Editing an antibody against arginyl-tRNA synthetase, one trial at a time

The target is arginyl-tRNA synthetase from Bacillota, possibly just one domain of it: MDTKRTIAERIQTIVPELDQEQIVNLLEIPKNSDMGDLAFPAFSLARILRKAPQMIAADIAEKLDKTGFEKIEAVGPYINFFLDKKASLLMF

The starting design is an antibody Fv, heavy-chain variable domain first, then light-chain: VH: DVQLQESGPSLVKPSQTLSLTCSVTGDSITSDSWSWIRKFPGNRLEYMGFVSSFGVTNYNPSLKSRISITRDTSKNQYYLDLNSVTTEDTATYYCANSGLDYWGQGTLVTVSA VL: DIVLTQSPATLSVTPGNSVSLSCRASQSVDDLLHWYQQKSHESPRLLIKYADELNSGIPSRFSGSGSGTDFTLSINSVETEDFGMYFCQQSYGSVITFGGGTKLEIK

Predicted structure:
């Protein structure tokens, strides 16, 4: 439940121009689980940050606090979030 | 103003590695993402990849096992290595910033036996 | 990959006339579509970013329009310095791609 809000808080620390509700609403569940448990599309940041979405995704994925995630990685314009398997098991 | 300049050999033999340098002045390479683009004979442009401000790389999948982009922050340079070249890699190679609004002048690399 | 199809491939025009160049995307790219000019022996020059935003230092006779899949670069009253190649480029997809180009030449 709070995973989306955790992601939103951490992204907002890097991009304070977005509010957390905007970030939560942009988070997606990828159809292919190989692409993570949640994904953030960097498209809406292109005009704000004046960069291609792919470059924005790469930088944010590198900067993000990864605590609680197995990994966070950029694939094209998306930031993909992989939940820690231990944390996932504890959640259920 | 940012200025970029490509350098490297103009002739590479098939199967060898094409290696180019982009020298950046007017900005630190750690403050932006930096791209390689090539233009084939016949005016076709191909985006090759970038290295981000934190050193993260992203490559065009069409080049994936052959391309490497690296940088040396102390020299304010970044590099292209393209392995196992063929005559189809003959092109003018450009370096550019993240916005693709500052480009080097380009360097023609011919792949020929 | 998102394919950008530019038409026409070649456009012959007398200086002083106005022209429009087309770029069509194989899928929506929202407004993440950009236009470049490249003259012989020069590097590409960014003209229009985000479909309709004129880049700094570009003459106001250049303008862009469109969104989604259909985009137009317009040149009002073509000048002799405008002849050369024009490319569109999208930054929406996972791979940045360019159009095949339109050659603008003197009639």
């Amino acid at each position: 439940m709070d995973t989306k809000r955790t992601i939103a808080e951490r992204i907002q620390t890097i991009v304070p121009e977005l509010d957390q509700e905007q970030i939560v609403n942009l988070l997606e569940i990828p159809k292919n689980s190989d692409m993570g448990d949640l994904a953030f599309p960097a498209f809406s940041l292109a005009r704000i940050l004046r960069k291609a979405p792919q470059m924005i995704a790469a930088d944010i994925a590198e900067k993000l606090d990864k605590t609680g995630f197995e990994k966070i990685e950029a694939v094209g314009p998306y930031i993909n979030f992989f939940l820690d398997k231990k944390a996932s098991l504890l959640m259920f | 103003d940012v200025q970029l300049q490509e350098s490297g050999p103009s002739l590479v033999k098939p199967s060898q590695t094409l290696s180019l340098t982009c020298s950046v002045t007017g900005d630190s390479i750690t403050s932006d993402s930096w791209s390689w683009i090539r233009k084939f004979p016949g005016n076709r442009l191909e985006y090759m990849g970038f290295v981000s401000s934190f050193g993260v790389t992203n490559y065009n999948p069409s080049l994936k096992s052959r391309i490497s982009i690296t940088r040396d922050t102390s020299k304010n340079q970044y590099y292209l290595d393209l392995n196992s070249v063929t005559t189809e890699d003959t092109a003018t190679y450009y370096c550019a910033n993240s916005g693709l609004d500052y480009w080097g002048q380009g360097t023609l690399v011919t792949v020929s036996a | 990959d998102i394919v950008l199809t530019q038409s026409p491939a070649t456009l012959s025009v007398t200086p002083g006339n106005s022209v429009s160049l087309s770029c069509r995307a194989s899928q929506s790219v929202d407004d993440l579509l950009h236009w470049y000019q490249q003259k012989s022996h020069e590097s590409p020059r960014l003209l229009i970013k985000y479909a309709d935003e004129l880049n700094s230092g570009i003459p106001s006779r250049f303008s862009g329009s469109g969104s989604g899949t259909d985009f137009t670069l317009s040149i009002n009253s073509v000048e002799t310095e405008d002849f050369g190649m024009y490319f569109c480029q999208q930054s929406y997809g996972s791979v940045i791609t360019f159009g095949g180009g339109t050659k603008l030449e003197i009639k």

Both the complexes and the binding outcomes described here were computed from models of target and binder; none were measured.

Trial 1 took the starting design as the baseline and made two edits, heavy-chain F54S and light-chain Y92H (numbering runs sequentially along each chain). F54, in CDR-H2, lay against target D59, E62 and K63. Y92, in CDR-L3, rested on target F43. With F54S/Y92H, the binder was predicted to bind the target more tightly, so both edits were carried forward. S54 hydrogen-bonded to D59 through both its side chain and its backbone and still touched E62, while H92 kept the F43 contact. A small polar residue probably suits this charged patch better than a greasy ring, but the two edits were not separated.

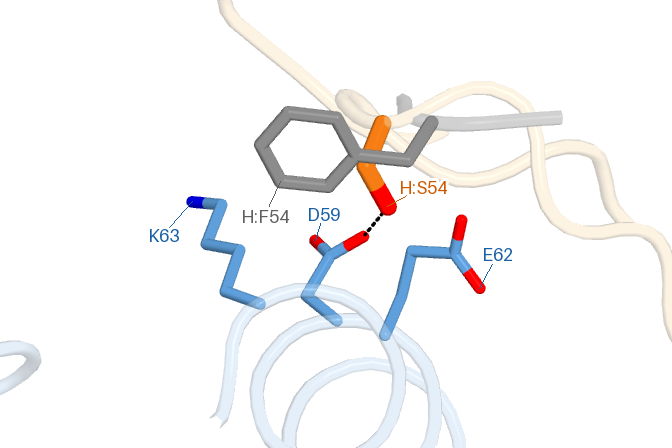
Heavy-chain F54S near target D59, E62 and K63, with the old side chain in gray, the new one in orange and the target's residues in blue. Only one of the repeated predictions is pictured each time, with dashes for its possible hydrogen bonds; only those that persist from model to model count as bonds in the text.

Trial 2 paired heavy-chain S53N with light-chain S94T. S53, in CDR-H2, hydrogen-bonded to target D59; S94, in CDR-L3, sat at the margin of Q54, G76 and P77. The S53N/S94T variant's predicted grip on the target was looser than before, and the baseline stayed. N53 made only glancing contact with D59 and K63, and the neighboring S52 and S54 each lost a hydrogen bond to D59. T94 gained contact with G76. The weakened bonding to D59 is the likelier cause, though the pairing leaves that open.

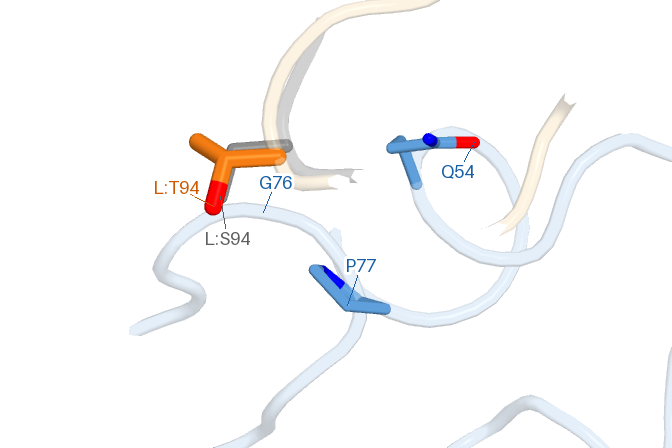
Light-chain S94T, with target Q54, G76 and P77.

Trial 3 changed one residue, light-chain K49D. K49 is a framework position beside CDR-L2, and its positive charge sat close to the target's R50, also positive. Versus the baseline, the K49D variant was probably the stronger binder, by prediction, and it became the new baseline. D49 formed a salt bridge with R50, and light-chain D52 regained one with R47. Swapping repulsion for attraction is the natural explanation.

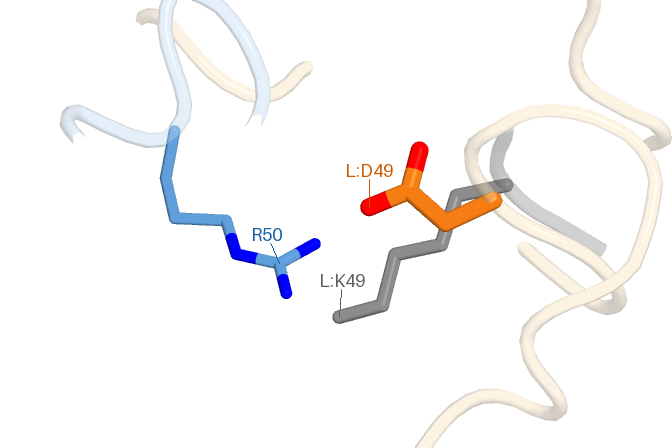
Light-chain K49D beside target R50.

Trial 4 joined heavy-chain V56A to light-chain Y50Q. V56, in CDR-H2, touched target A58 and E62. Y50, in CDR-L2, covered A46, R47 and R50, with its side chain hydrogen-bonded to the backbone of A46 and its own backbone bonded to R47. V56A/Y50Q on the binder: predicted binding down versus the baseline, which was kept. A56 held the same two neighbors, but Q50 kept only R47. Losing the broad aromatic contact probably hurt, although the shared trial cannot prove it.

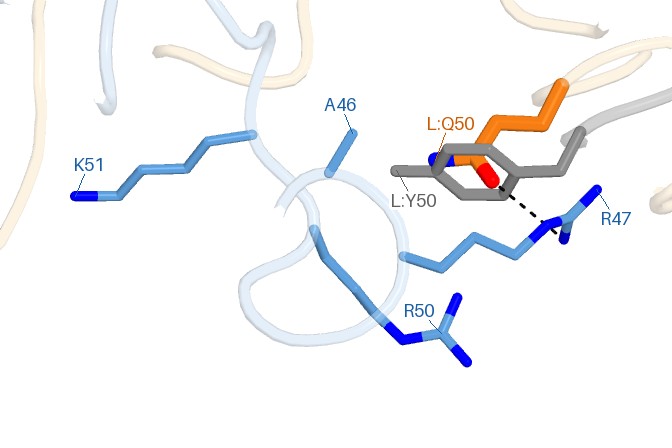
Light-chain Y50Q, with target A46, R47, R50 and K51.

Trial 5 tried light-chain S94N alone, at the CDR-L3 position that skirted target Q54, G76 and P77. The predicted call was that it did nothing to binding, so the baseline stayed. N94 settled against G76, and light-chain S91 gained a backbone hydrogen bond to Q54, while D52 lost its salt bridge with R47. These gains and losses may simply have offset one another.

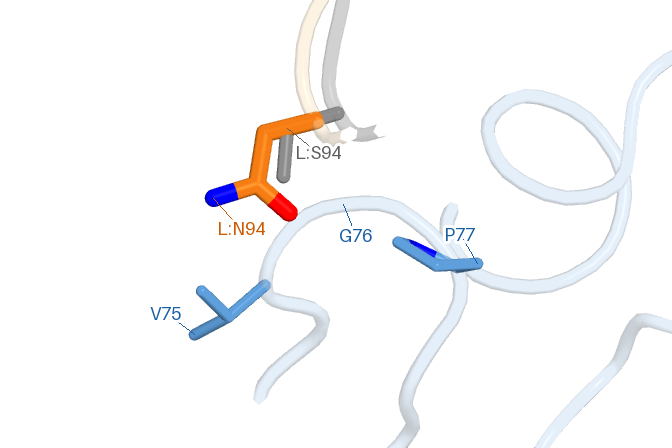
Light-chain S94N, with target V75, G76 and P77.

Trial 6 made heavy-chain D32N. D32, in CDR-H1, had only a slight contact with the target's K51. In the predictions, D32N appeared detrimental to binding, and it was not carried forward. N32 had no lasting contact with the target. The edit removed a negative charge near a lysine, so a weak electrostatic attraction may have gone with it.

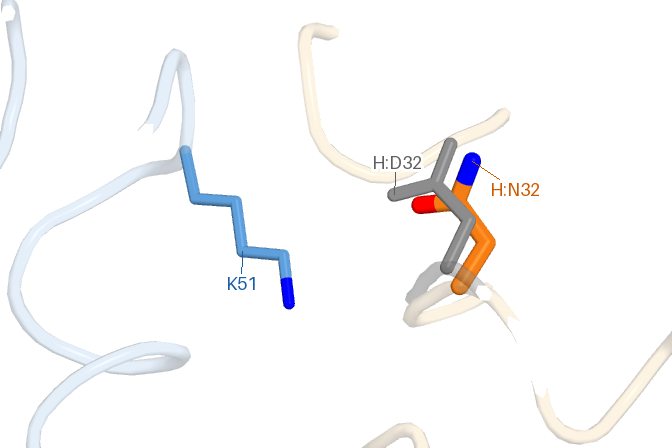
Heavy-chain D32N near target K51.

Trial 7 returned to light-chain position 49 with D49T, replacing the aspartate that formed a salt bridge with target R50. With D49T, the binder was predicted to bind just as tightly, and the baseline stayed. T49 only grazed R50. Since losing the salt bridge cost nothing visible, the gain in trial 3 may have come mostly from removing the lysine's positive charge.

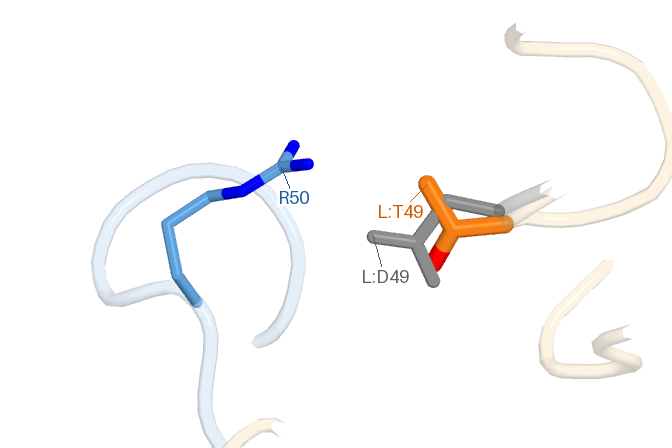
Light-chain D49T beside target R50.

Trial 8 made heavy-chain S53K, at the CDR-H2 serine hydrogen-bonded to target D59. The S53K variant's predicted grip on the target was far looser than before, and the baseline stayed. K53 kept a backbone hydrogen bond to D59, but its positive charge sat near K51 and K63. Repulsion from those two lysines is the likely problem.

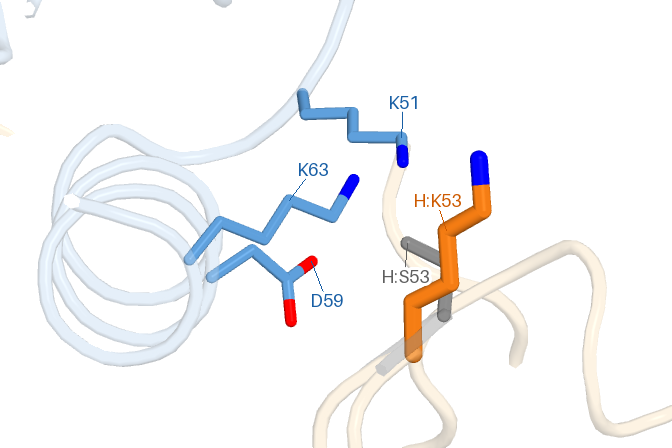
Heavy-chain S53K, with target K51, D59 and K63.

Trial 9 combined light-chain D31G and I96L. D31, in CDR-L1, formed a salt bridge with target R47; I96, in CDR-L3, touched Q54. Versus the baseline, the D31G/I96L variant was probably an equally good binder, by prediction, and the baseline was kept. G31 hardly met R47, and D52 also lost its salt bridge there, while L96 reached A52 as well as Q54. The added nonpolar contact may have made up for the lost charge pairing.

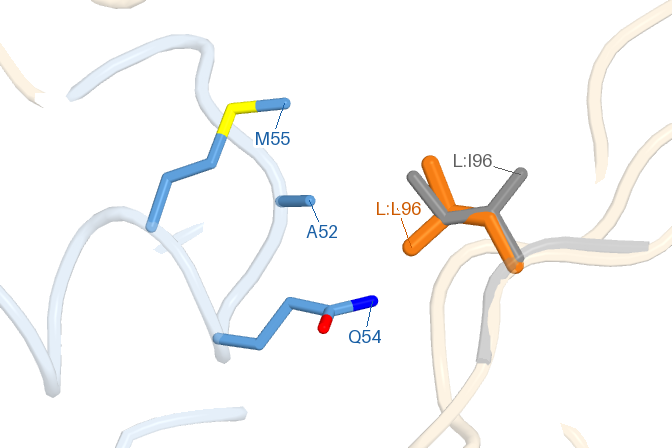
Light-chain I96L, with target A52, Q54 and M55.

Trial 10 put phenylalanine back in CDR-H2 with heavy-chain S54F, alongside light-chain S91N. S54 hydrogen-bonded to target D59 through side chain and backbone and touched E62; S91, in CDR-L3, lay against A52. S54F/S91N on the binder: predicted binding sharply down versus the baseline, which stayed. F54 kept its backbone bond to D59 but lost the side-chain one, along with E62. N91 added P53 and a backbone hydrogen bond to Q54. Suspicion falls on the bulky, nonpolar F54, in line with trial 1, though neither trial isolates it.

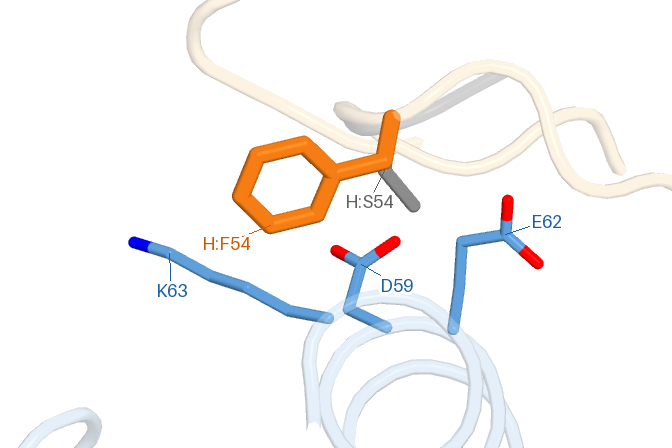
Heavy-chain S54F, with target D59, E62 and K63.

Trial 11 enlarged two heavy-chain residues at once, S33F and G99W. S33, in CDR-H1, touched target M55; G99, in CDR-H3, came just within reach of R50. The predicted call was that the pair strongly reduced binding, and neither edit was kept. F33 met M55 and D59, and W99 lay against R50. Yet S52 and S54 each lost a hydrogen bond to D59, and F50 lost its contact with Q54. The new bulk probably disturbed CDR-H2, with no telling which ring did more.

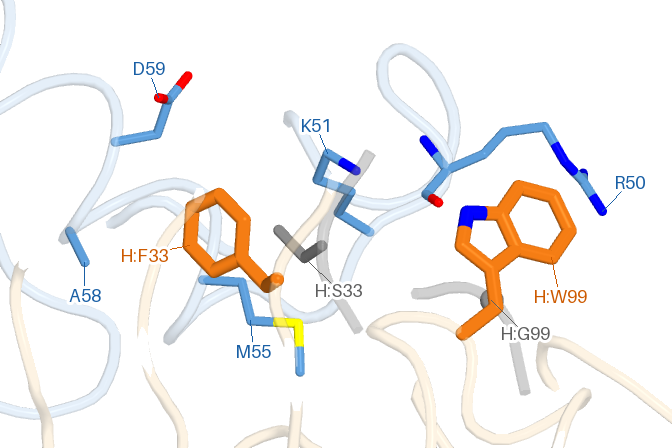
Heavy-chain S33F and G99W, with target R50, K51, M55, A58 and D59.

Trial 12 made light-chain S91D, at the CDR-L3 serine resting on target A52. In the predictions, S91D appeared beneficial to binding, and it became part of the new baseline. D91 kept the A52 contact, while the backbone hydrogen bond to Q54 passed from G93 to S94. Those contacts do not account for the gain. A negative charge facing a target surface rich in arginine and lysine may help at a distance.

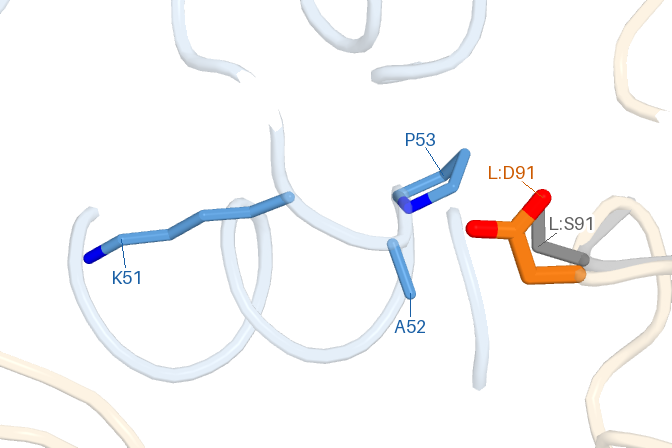
Light-chain S91D, with target K51, A52 and P53.

Trial 13 paired light-chain D49K with S94N. D49 held its salt bridge with target R50, and S94 now made a backbone hydrogen bond to Q54. With D49K/S94N, the binder was predicted to bind less tightly, and the baseline stayed. K49 again set positive charge against R50. N94 touched G76, and D91 and G93 took up backbone bonds to Q54. Because S94N alone had been neutral in trial 5, the lysine is the likelier culprit.

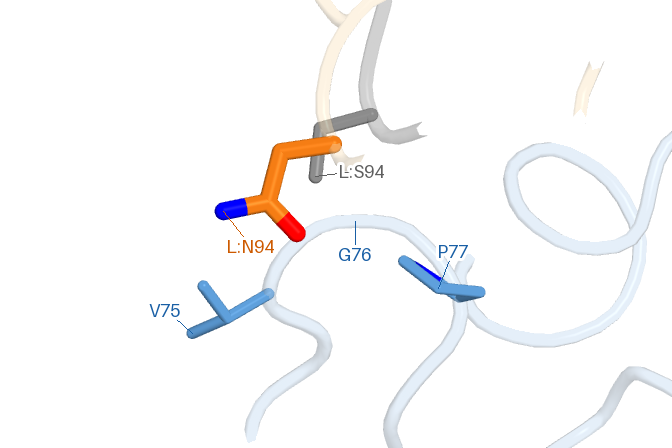
Light-chain S94N from the D49K/S94N pair, with target V75, G76 and P77.

Trial 14 made heavy-chain G99N, in CDR-H3, where the glycine just reached target R50. The G99N variant's predicted grip was no tighter or looser than before, and the baseline was kept. N99 had the same marginal contact, so little had changed.

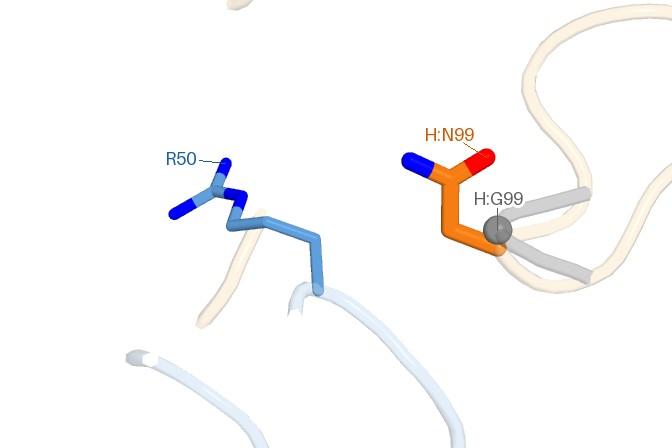
Heavy-chain G99N near target R50.

Trial 15 combined heavy-chain G99N with light-chain S94N, pairing the glycine at the edge of target R50 with the serine whose backbone bonded to Q54. Versus the baseline, the G99N/S94N variant was probably an equally good binder, by prediction, and the baseline stayed. N99 still only brushed R50. N94 touched G76, and G93 took over the backbone bond to Q54, which may explain the even result.

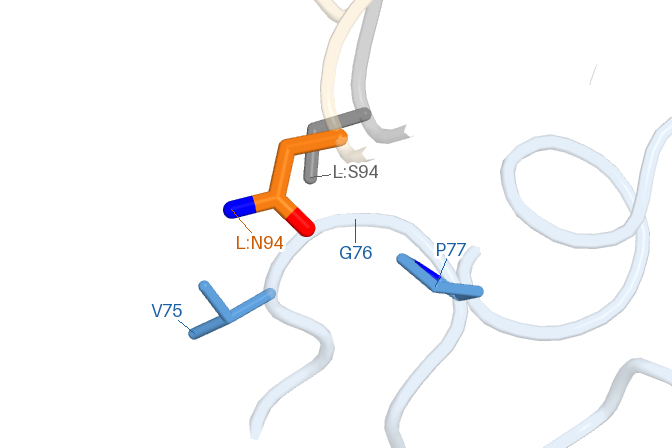
Light-chain S94N from the G99N/S94N pair, with target V75, G76 and P77.

Trial 16 made heavy-chain S53R, at the serine hydrogen-bonded to target D59. S53R on the binder: predicted binding far down versus the baseline, which was kept. R53 did form a salt bridge with D59, plus a backbone hydrogen bond, but it also sat near K51 and K63. As with lysine in trial 8, repulsion from those residues probably outweighed the attraction.

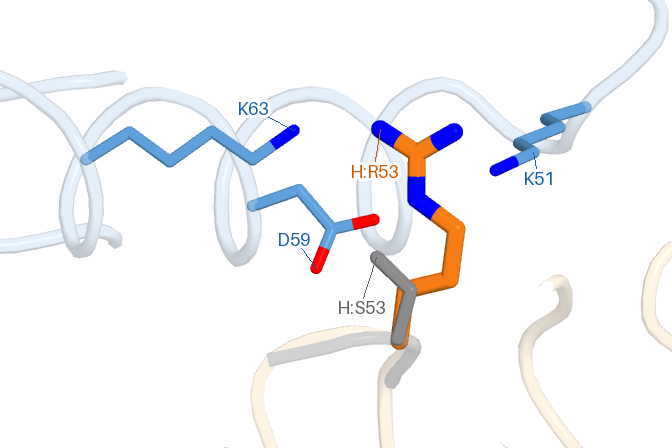
Heavy-chain S53R, with target K51, D59 and K63.

Trial 17 made light-chain L32F, in CDR-L1, where the leucine lay against target P53. The predicted call was that it did nothing to binding, and the baseline stayed. F32 spread over F43, A46 and P53, but Y50 lost its backbone bond to R47 and its contact with R50, and E53 lost its salt bridge with R50. Extra nonpolar contact may have been paid for in polar ones.

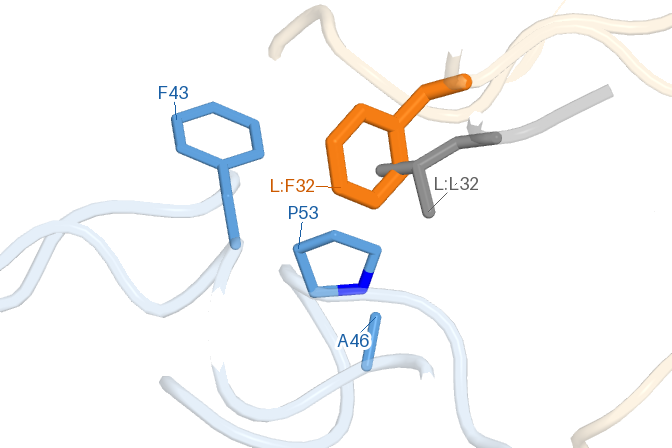
Light-chain L32F, with target F43, A46 and P53.

Trial 18 paired light-chain D49K with V95T. D49 held the salt bridge with target R50; V95, in CDR-L3, just met Q54. In the predictions, D49K/V95T appeared detrimental to binding, and the baseline stayed. T95 sat much as the valine had, while K49 again faced R50 with matching charge, the probable cause here too.

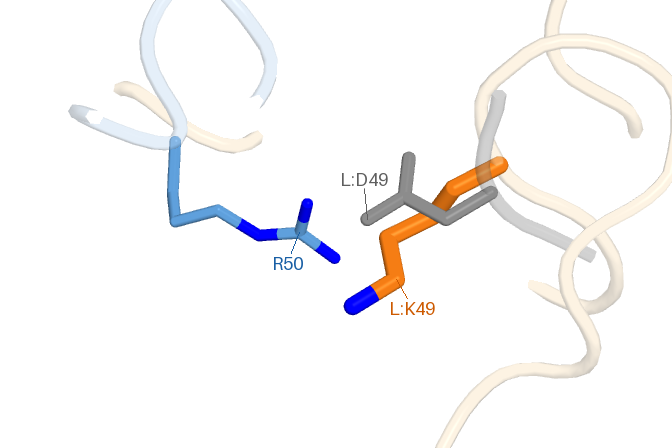
Light-chain D49K beside target R50.

The best design overall was therefore the one set in trial 12, carrying heavy-chain F54S and light-chain Y92H, K49D and S91D. It was predicted to bind far better than the start, with moderate confidence in its modelled interface: VH: DVQLQESGPSLVKPSQTLSLTCSVTGDSITSDSWSWIRKFPGNRLEYMGFVSSSGVTNYNPSLKSRISITRDTSKNQYYLDLNSVTTEDTATYYCANSGLDYWGQGTLVTVSA VL: DIVLTQSPATLSVTPGNSVSLSCRASQSVDDLLHWYQQKSHESPRLLIDYADELNSGIPSRFSGSGSGTDFTLSINSVETEDFGMYFCQQDHGSVITFGGGTKLEIK

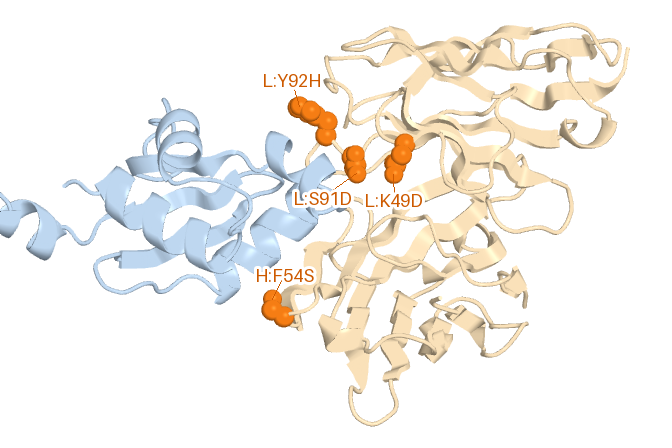
The whole final complex, with the target in pale blue, the binder in pale orange and the side chains that differ from the start as orange spheres.

What does this target want from a binder? On the heavy chain, the predictions favor a CDR-H2 that meets D59 with small, polar side chains. Serine at 53 beat lysine and arginine clearly, and asparagine in a paired trial. Serine at 54 looks better than phenylalanine, though both tests came with a second edit. Aspartate at 32 is worth keeping near K51. Large aromatics at 33 and 99 did badly together, while asparagine at 99 was harmless.

On the light chain, the target's R47, R50 and K51 make positive charge a poor choice and negative charge a reasonable one. Position 49 should not be lysine; aspartate and threonine were predicted to serve equally well. Aspartate at 91 helped. Tyrosine at 50 probably earns its place through broad contact, though its only test was paired. Position 32 needs a nonpolar side chain, and leucine or phenylalanine will do, while 94 accepts serine or asparagine. Above all, the predictions favor checking the charge around a new residue before counting its contacts: arginine at 53 gained a salt bridge and still fared far worse.